User: The target is the chemotaxis protein CheE from Brevundimonas.

Target sequence: MSVITWVRRKSRLASLISAPGGISVGAALKAADANLAPMRQEAMAVINDRLNTLSTIRSEDGPTDARVDRVYQASSTILDAASPFDLAHVSRAAHNLCEIADSHQYGRPFDWRVVDVHVRAMSLLMSLPTDDTAARDQVLQGLYQLAHKKGIAQKA

Starting minibinder: SEEEEEFDKEIAEILKSFDDKGLTFDEVKTLIREAYRKYNLDPEDAEDFIEQFEGISEDDLRKVMNFYAYLLS

Modelled complex:
């Protein structure tokens, strides 16, 4: 890292502020926080779009195996979009659906209720306050335990 | 089994009634305990199930219980 880069890192922090020049350090910190909010909104929009996709895959034309592959692809996108933010519970739910879709044996029936349960769980996790950790934990626990125990997930 | 399915549906109806009938959490707990007794299930399992909902805010608890009612239905 050059001396010029080092000096500009201090100035660059101040210049990364979206407001026109001359703003305080307090305004710079507030502006940095404001930039994270749009990125989080974009991630949530991607997640919601893929949740809508998951809700309709069952009724699409085509063989079951191809539609299960589409479940994997949509769930993987949700997992990735949710990973960098305070959406870890959504990312874990998406990961579980990825594993279920990946475990599907071609030519075998697929239990589509598994997808409906995960969509409802992720939608709920998106709507819960971030500071209600107990509620989010319980949704995730219910998703794993009750879905599997009630035979919602298909066996190979 | 048919009996297990009936139990699950009865629990689902109790959980849904928290929102639908405006029951208190204490009333819901009482109904859950009665359902476990009705089906000759271990009362400690009823307490373990109830414990899962402790500490959740009332507004969020409605949503979580509706989700569990869906899972059990």
């Amino acid at each position: 890292m050059s001396v010029i880069t080092w000096v500009r890192r201090k100035s660059r922090l101040a210049s990364l502020i979206s407001a026109p020049g001359g703003i305080s350090v307090g305004a710079a910190l507030k502006a940095a926080d404001a930039n994270l909010a749009p990125m989080r909104q974009e991630a949530m929009a991607v997640i919601n779009d893929r949740l809508n996709t998951l809700s309709t895959i069952r009724s699409e034309d085509g063989p079951t195996d191809a539609r299960v592959d589409r479940v994997y692809q949509a769930s993987s996108t949700i997992l990735d979009a949710a990973s960098p933010f305070d959406l870890a519970h959504v990312s874990r739910a998406a990961h579980n659906l990825c594993e279920i879709a990946d475990s599907h044996q071609y030519g075998r029936p697929f239990d589509w209720r598994v997808v409906d349960v995960h969509v409802r769980a992720m939608s709920l996790l998106m709507s819960l306050p971030t500071d209600d950790t107990a509620a989010r934990d319980q949704v995730l626990q219910g998703l794993y335990q009750l879905a599997h125990k009630k035979g919602i997930a298909q066996k190979a | 089994s048919e009996e297990e399915e009936e139990f699950d549906k009865e629990i689902a109806e109790i959980l849904k009634s928290f929102d639908d009938k405006g029951l208190t959490f204490d009333e819901v707990k009482t109904l859950i305990r009665e359902a476990y007794r009705k089906y000759n299930l271990d009362p400690e399992d009823a307490e373990d199930f109830i414990e899962q909902f402790e500490g959740i805010s009332e507004d969020d608890l409605r949503k979580v219980m509706n989700f569990y009612a869906y899972l059990l239905s």

All structures and binding outcomes here are predictions, with no measurements behind them. What does I56R do to the binder?

Advisor: Predicted affinity decreases sharply. The binder's Ile56, in a loop, rests against the target's Ala134, Ala135 and Gln138. Arginine forms a salt bridge with the target's Asp132 but keeps only Ala135 of those partners, and the binder's Asp60 loses its packing. The new charge pair apparently cannot replace that close fit.

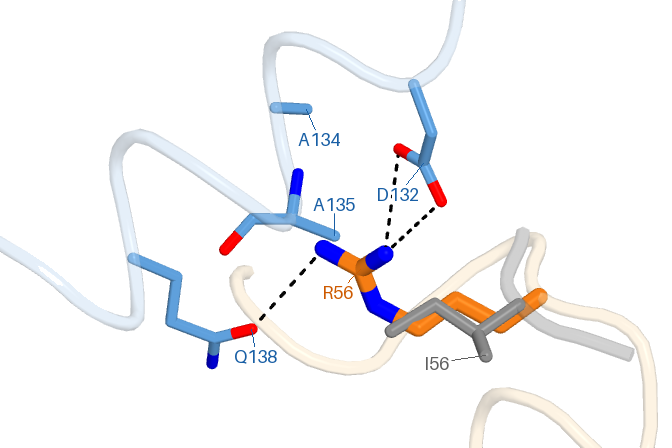
I56R near the target's Asp132, Ala134, Ala135 and Gln138, with the old binder overlaid on the new pose (old side chain gray, new orange, target blue). Here and below, any dashes link polar atoms that lie close in one sampled model; the text goes by what most predictions agree on, which may be fewer bonds.

User: What about F67M, in helix 4?

Advisor: It is expected to hurt badly. The binder's Phe67 lies against the target's Arg120, Ala121, Leu124, Val139 and Leu143, a mostly nonpolar patch. Methionine yields no reliable binding pose, perhaps because a flexible chain fills this space less well than a flat ring.

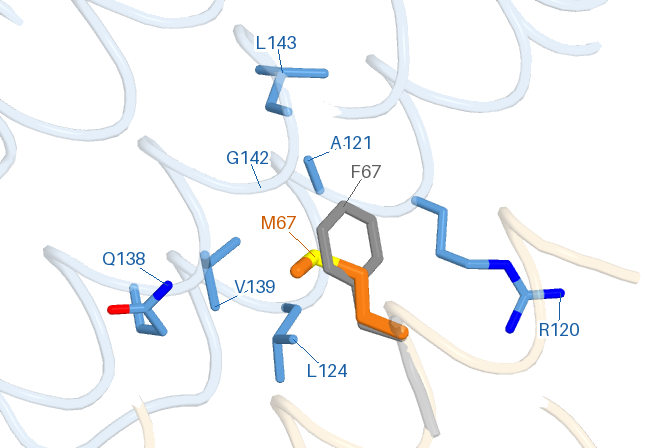
F67M overlaid on the parent's pose, near the target's Arg120, Ala121, Leu124, Val139 and Leu143.

User: And L71Y, one turn along that helix?

Advisor: The calculation strongly disfavors it. The binder's Leu71 touches the target's Val117, Gly142 and Leu146. With tyrosine the complex cannot be modelled with confidence, and the long, rigid side chain may fit poorly here.

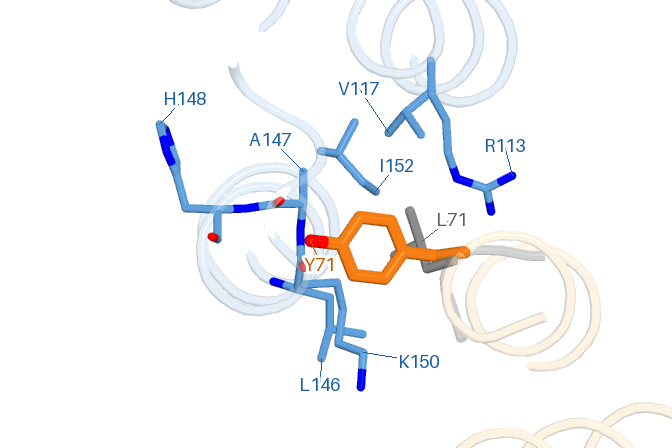
L71Y on the parent's pose, near the target's Arg113, Val117 and Leu146.

User: How does L71F fare?

Advisor: It is expected to reduce affinity greatly. Phenylalanine keeps the target's Gly142 and Leu146 but loses Val117. Since both rings fare poorly, their shape is a likelier problem than tyrosine's hydroxyl.

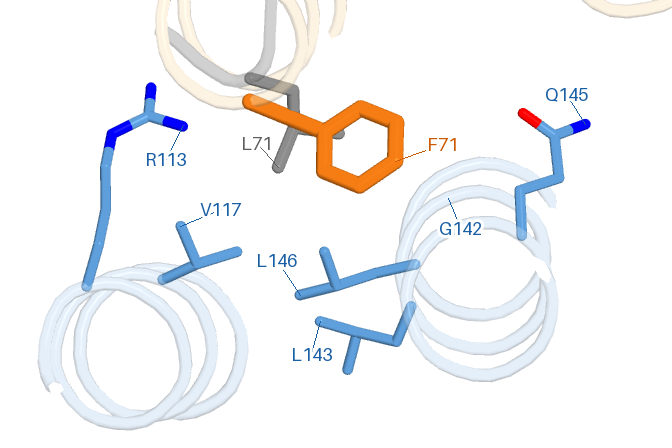
L71F beside the target's Val117, Gly142 and Leu146.

User: What happens with F67L?

Advisor: Predicted affinity decreases steeply. The candidate has no dependable pose to compare with phenylalanine's contacts around the target's Leu124 and Val139. Leucine, like methionine, is nonpolar, so that property alone seems insufficient.

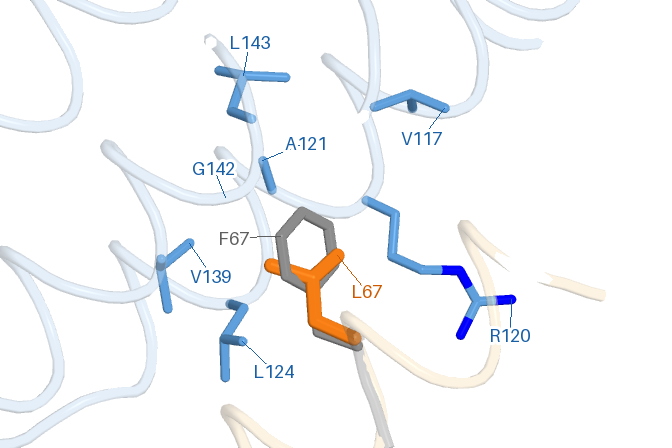
F67L superposed on the parent's pose, near the target's Ala121, Leu124 and Val139.

User: And V64L?

Advisor: This replacement is predicted to be highly deleterious. The binder's Val64, in helix 4, sits against the target's Ala135 and Gln138. Leucine leaves the binding mode uncertain, suggesting little room for even one more carbon.

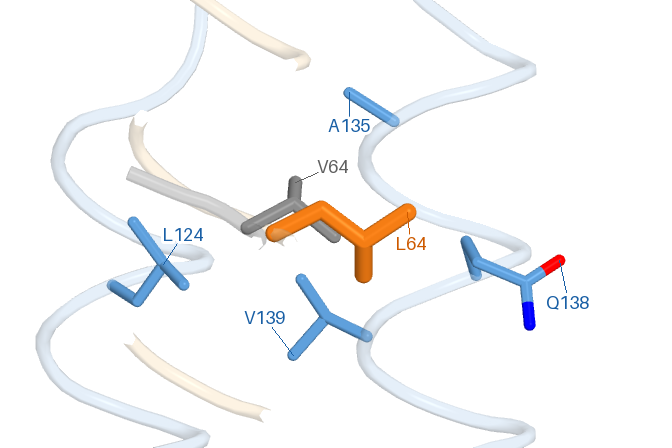
V64L on the parent's pose, near the target's Ala135, Gln138 and Val139.

User: What does Y68A do?

Advisor: A large decrease in affinity is predicted. The binder's Tyr68, also in helix 4, covers the target's Gln138 and Gly142, hydrogen bonding to both backbones and to the glutamine side chain. Alanine has neither the ring nor the hydroxyl, and no convincing pose emerges.

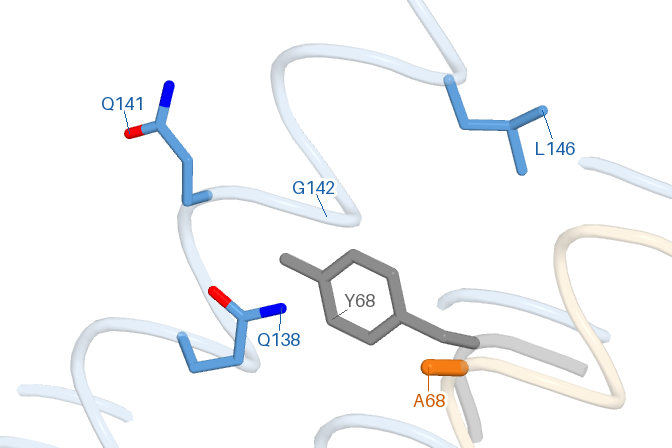
Y68A with the target's Gln138, Gln141 and Gly142.

User: How about V64R?

Advisor: It is heavily disfavored by the calculation. With arginine replacing the valine that meets the target's Ala135 and Gln138, the binder cannot be placed reliably. As with leucine, size is a plausible cause, here with a charge added.

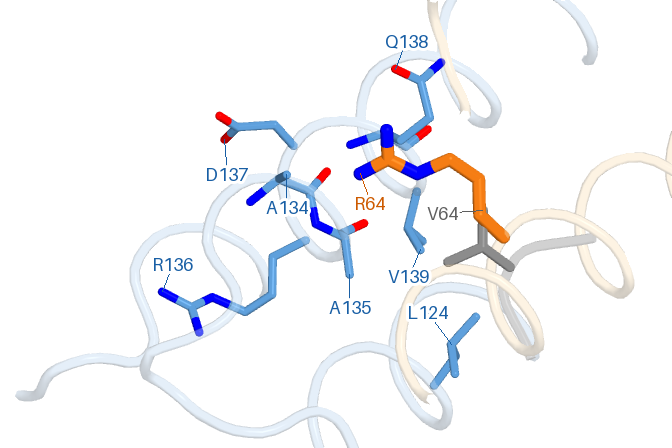
V64R overlaid on the parent's pose, near the target's Ala135, Gln138 and Val139.

User: What about I56N?

Advisor: It is expected to hurt a great deal, and no trustworthy pose results. Asparagine is near isoleucine in size but polar. Taken with arginine, this suggests that the target's Ala134 and Ala135 suit a nonpolar partner.

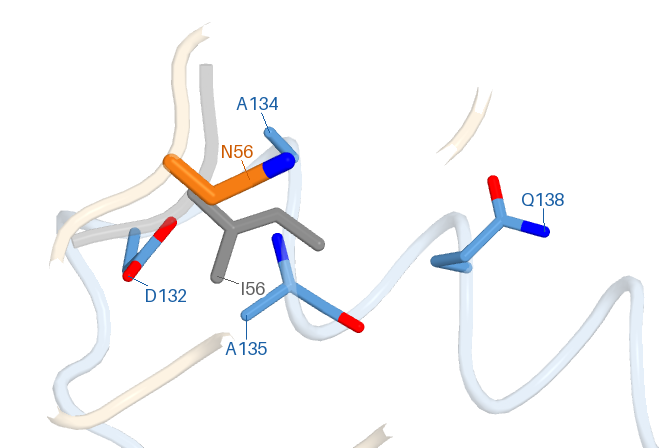
I56N on the parent's pose, near the target's Ala134, Ala135 and Gln138.

User: And D60L, early in helix 4?

Advisor: It is predicted to be neutral, so the parent sequence stays. The binder's Asp60 touches the target's Leu128, Pro129 and Asp132, despite sharing the last one's charge. Leucine removes that pairing and trades Leu128 for Ala135, so gains and losses may cancel.

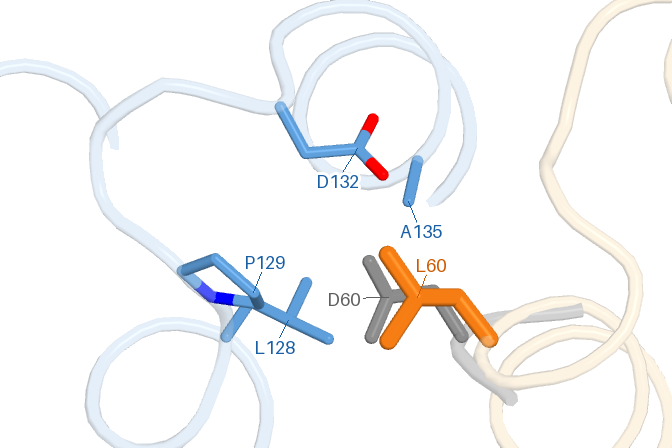
D60L among the target's Leu128, Pro129, Asp132 and Ala135.

User: What does Y68W do?

Advisor: Predicted affinity increases, and this candidate becomes the parent sequence. Of tyrosine's hydrogen bonds, tryptophan keeps only the one to the backbone of the target's Gln138, but it covers Gln141 as well as Gln138 and Gly142. The binder's Ser73 also gains a hydrogen bond to the target's Arg113. Glycine leaves the helix surface open, which probably suits the broader ring.

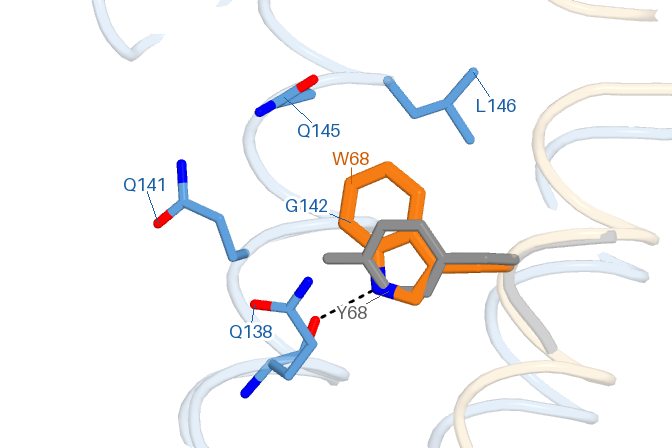
Y68W beside the target's Gln138, Gln141 and Gly142.

User: From there, what about W68F/Y70F?

Advisor: The pair is expected to reduce affinity sharply. The binder's Phe68 lacks the hydrogen bond to the target's Gln138 and no longer reaches Gln141, while the binder's Phe53 and Val64 lose touch with Gln138. Phe70, in helix 4, keeps tyrosine's backbone hydrogen bond to the target's Arg113 and its packing with Val117 and Arg120, but stops packing against Arg113. The losses around Gln138 may matter most, though neither replacement is isolated.

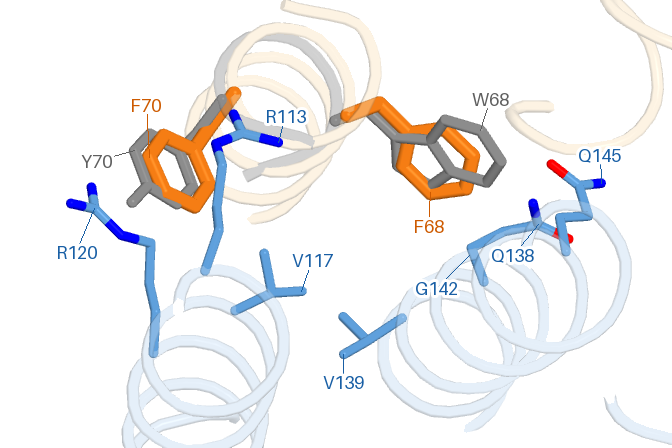
W68F/Y70F near the target's Arg113, Val117, Arg120, Gln138 and Gly142.

User: And F53I/F67M?

Advisor: The calculation strongly disfavors it and finds no reliable pose. It removes both the binder's Phe53 ring, which meets the target's Gln138 from helix 3, and the Phe67 ring. F67M alone is already predicted to be very damaging, so the effect of F53I remains unknown.

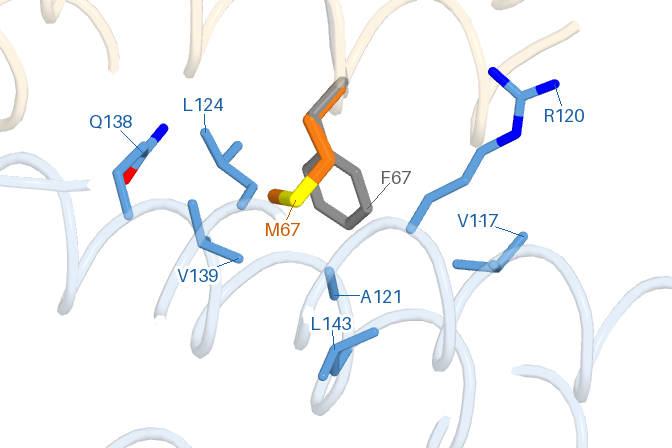
F67M from this pair, on the parent's pose, near the target's Val117, Ala121, Leu124 and Val139.

User: How does W68S/Y70D fare?

Advisor: It is predicted to be very deleterious. The binder's Ser68 only grazes the target's Gln138. Asp70 forms a salt bridge with the target's Arg120 but gives up tyrosine's packing and backbone hydrogen bond. The binder's Leu71 gains contact with the target's Val117, while Ser73 loses its bond to Arg113. Those gains seem too small to offset removing both rings, whose separate effects are unresolved.

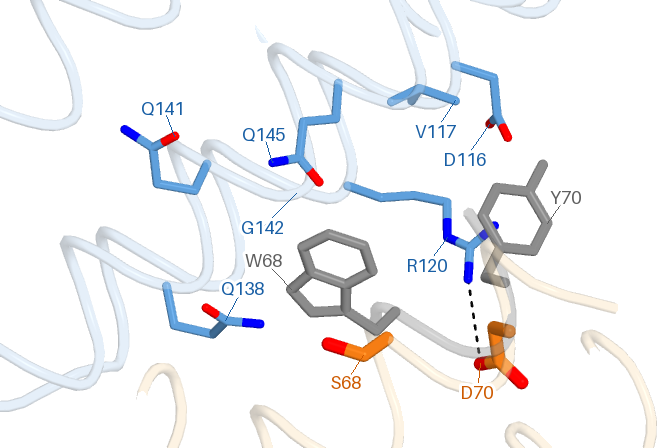
W68S/Y70D near the target's Val117, Arg120, Gln138 and Gly142.

User: What about E58D/R62A?

Advisor: It is expected to help, and both replacements enter the parent sequence. Neither helix 4 position contacts the target consistently, before or after, although the binder's Val64 now reaches the target's Val139. The effect is presumably indirect: the contacts do not explain it or show which replacement matters.

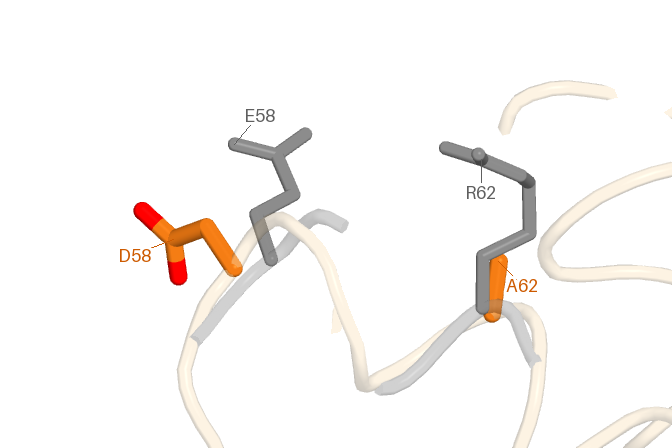
E58D/R62A, with no target residue close enough to draw.

User: And F67W?

Advisor: Predicted affinity decreases greatly. Tryptophan keeps phenylalanine's contacts with the target's Val117, Ala121, Leu124 and Val139, adds Arg120 and Leu143, and hydrogen bonds to the Val139 backbone. However, the binder shifts, breaking the salt bridge from its Asp8 to the target's Lys149. Its Phe53 also loses the target's Gln138, and its Val64 loses Val139. The bigger ring appears to fit only at the expense of the wider interface.

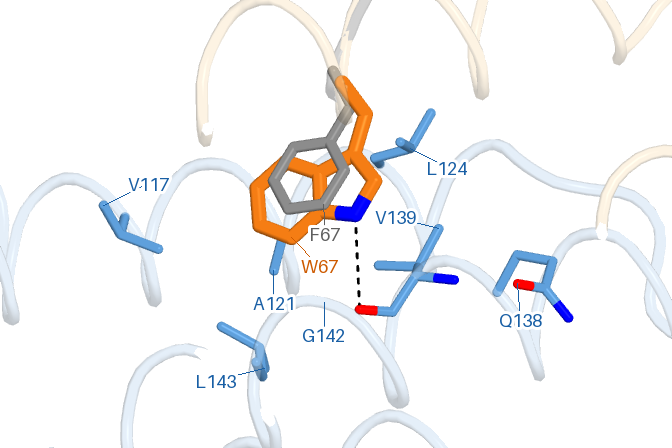
F67W near the target's Val117, Ala121, Leu124, Val139 and Leu143, with the old binder overlaid on the new pose.

User: What does Q52G do?

Advisor: It is expected to enhance affinity and is carried forward. In the parent sequence, Gln52 in helix 3 only brushes the target's Gln138 and Gln141. Glycine has similarly faint contact with Ala134 and Gln138, and the binder's Leu71 loses the target's Leu146. These contacts offer no clear reason for the gain.

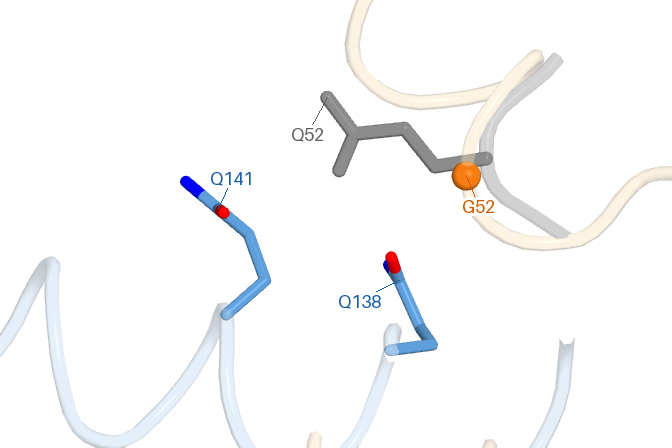
Q52G beside the target's Gln138 and Gln141.

User: Which design is best overall?

Advisor: The one carrying Q52G/E58D/R62A/Y68W. It is predicted to bind far better than the starting design, with a confidently modelled interface.

Final sequence: SEEEEEFDKEIAEILKSFDDKGLTFDEVKTLIREAYRKYNLDPEDAEDFIEGFEGISDDDLAKVMNFWAYLLS

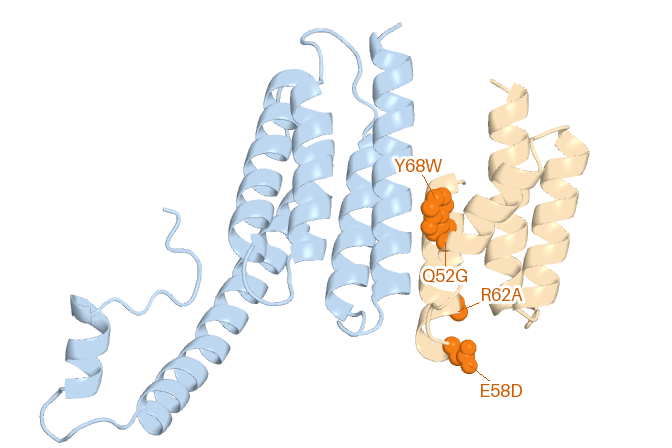
The final complex, with the target pale blue, the binder pale orange and side chains that differ from the start as orange spheres.

User: What does this target want from a binder?

Advisor: The predictions favor closely fitted nonpolar and aromatic side chains, mainly along the binder's helix 4. Phe67 suits the patch around the target's Ala121, Leu124 and Val139 better than methionine, leucine or tryptophan. Position 68 favors a broad ring with a hydrogen bond donor, best supplied by tryptophan lying across the target's Gln138, Gln141 and Gly142. Aliphatic residues serve elsewhere: Ile56 against the target's Ala134 and Ala135, compact Val64 against Ala135 and Val139, and Leu71 against Val117 and Gly142.

The binder's Tyr70, against the target's Val117 and Arg120, and Phe53, against Gln138, are reasonable to keep, though neither is varied alone. Polar links also flank the modelled interface, untested by replacement: from the binder's Asp8, Ser57 and Ser73 to the target's Lys149, Asp132 and Arg113, respectively. Binder position 60 accepts aspartate or leucine, and the calculation favors glycine at 52 and the Asp58/Ala62 pair for unclear reasons.

The predictions argue against polar residues at binder position 56, larger ones at 64, small ones at 68 and rings at 71, and against giving up close packing for a new salt bridge.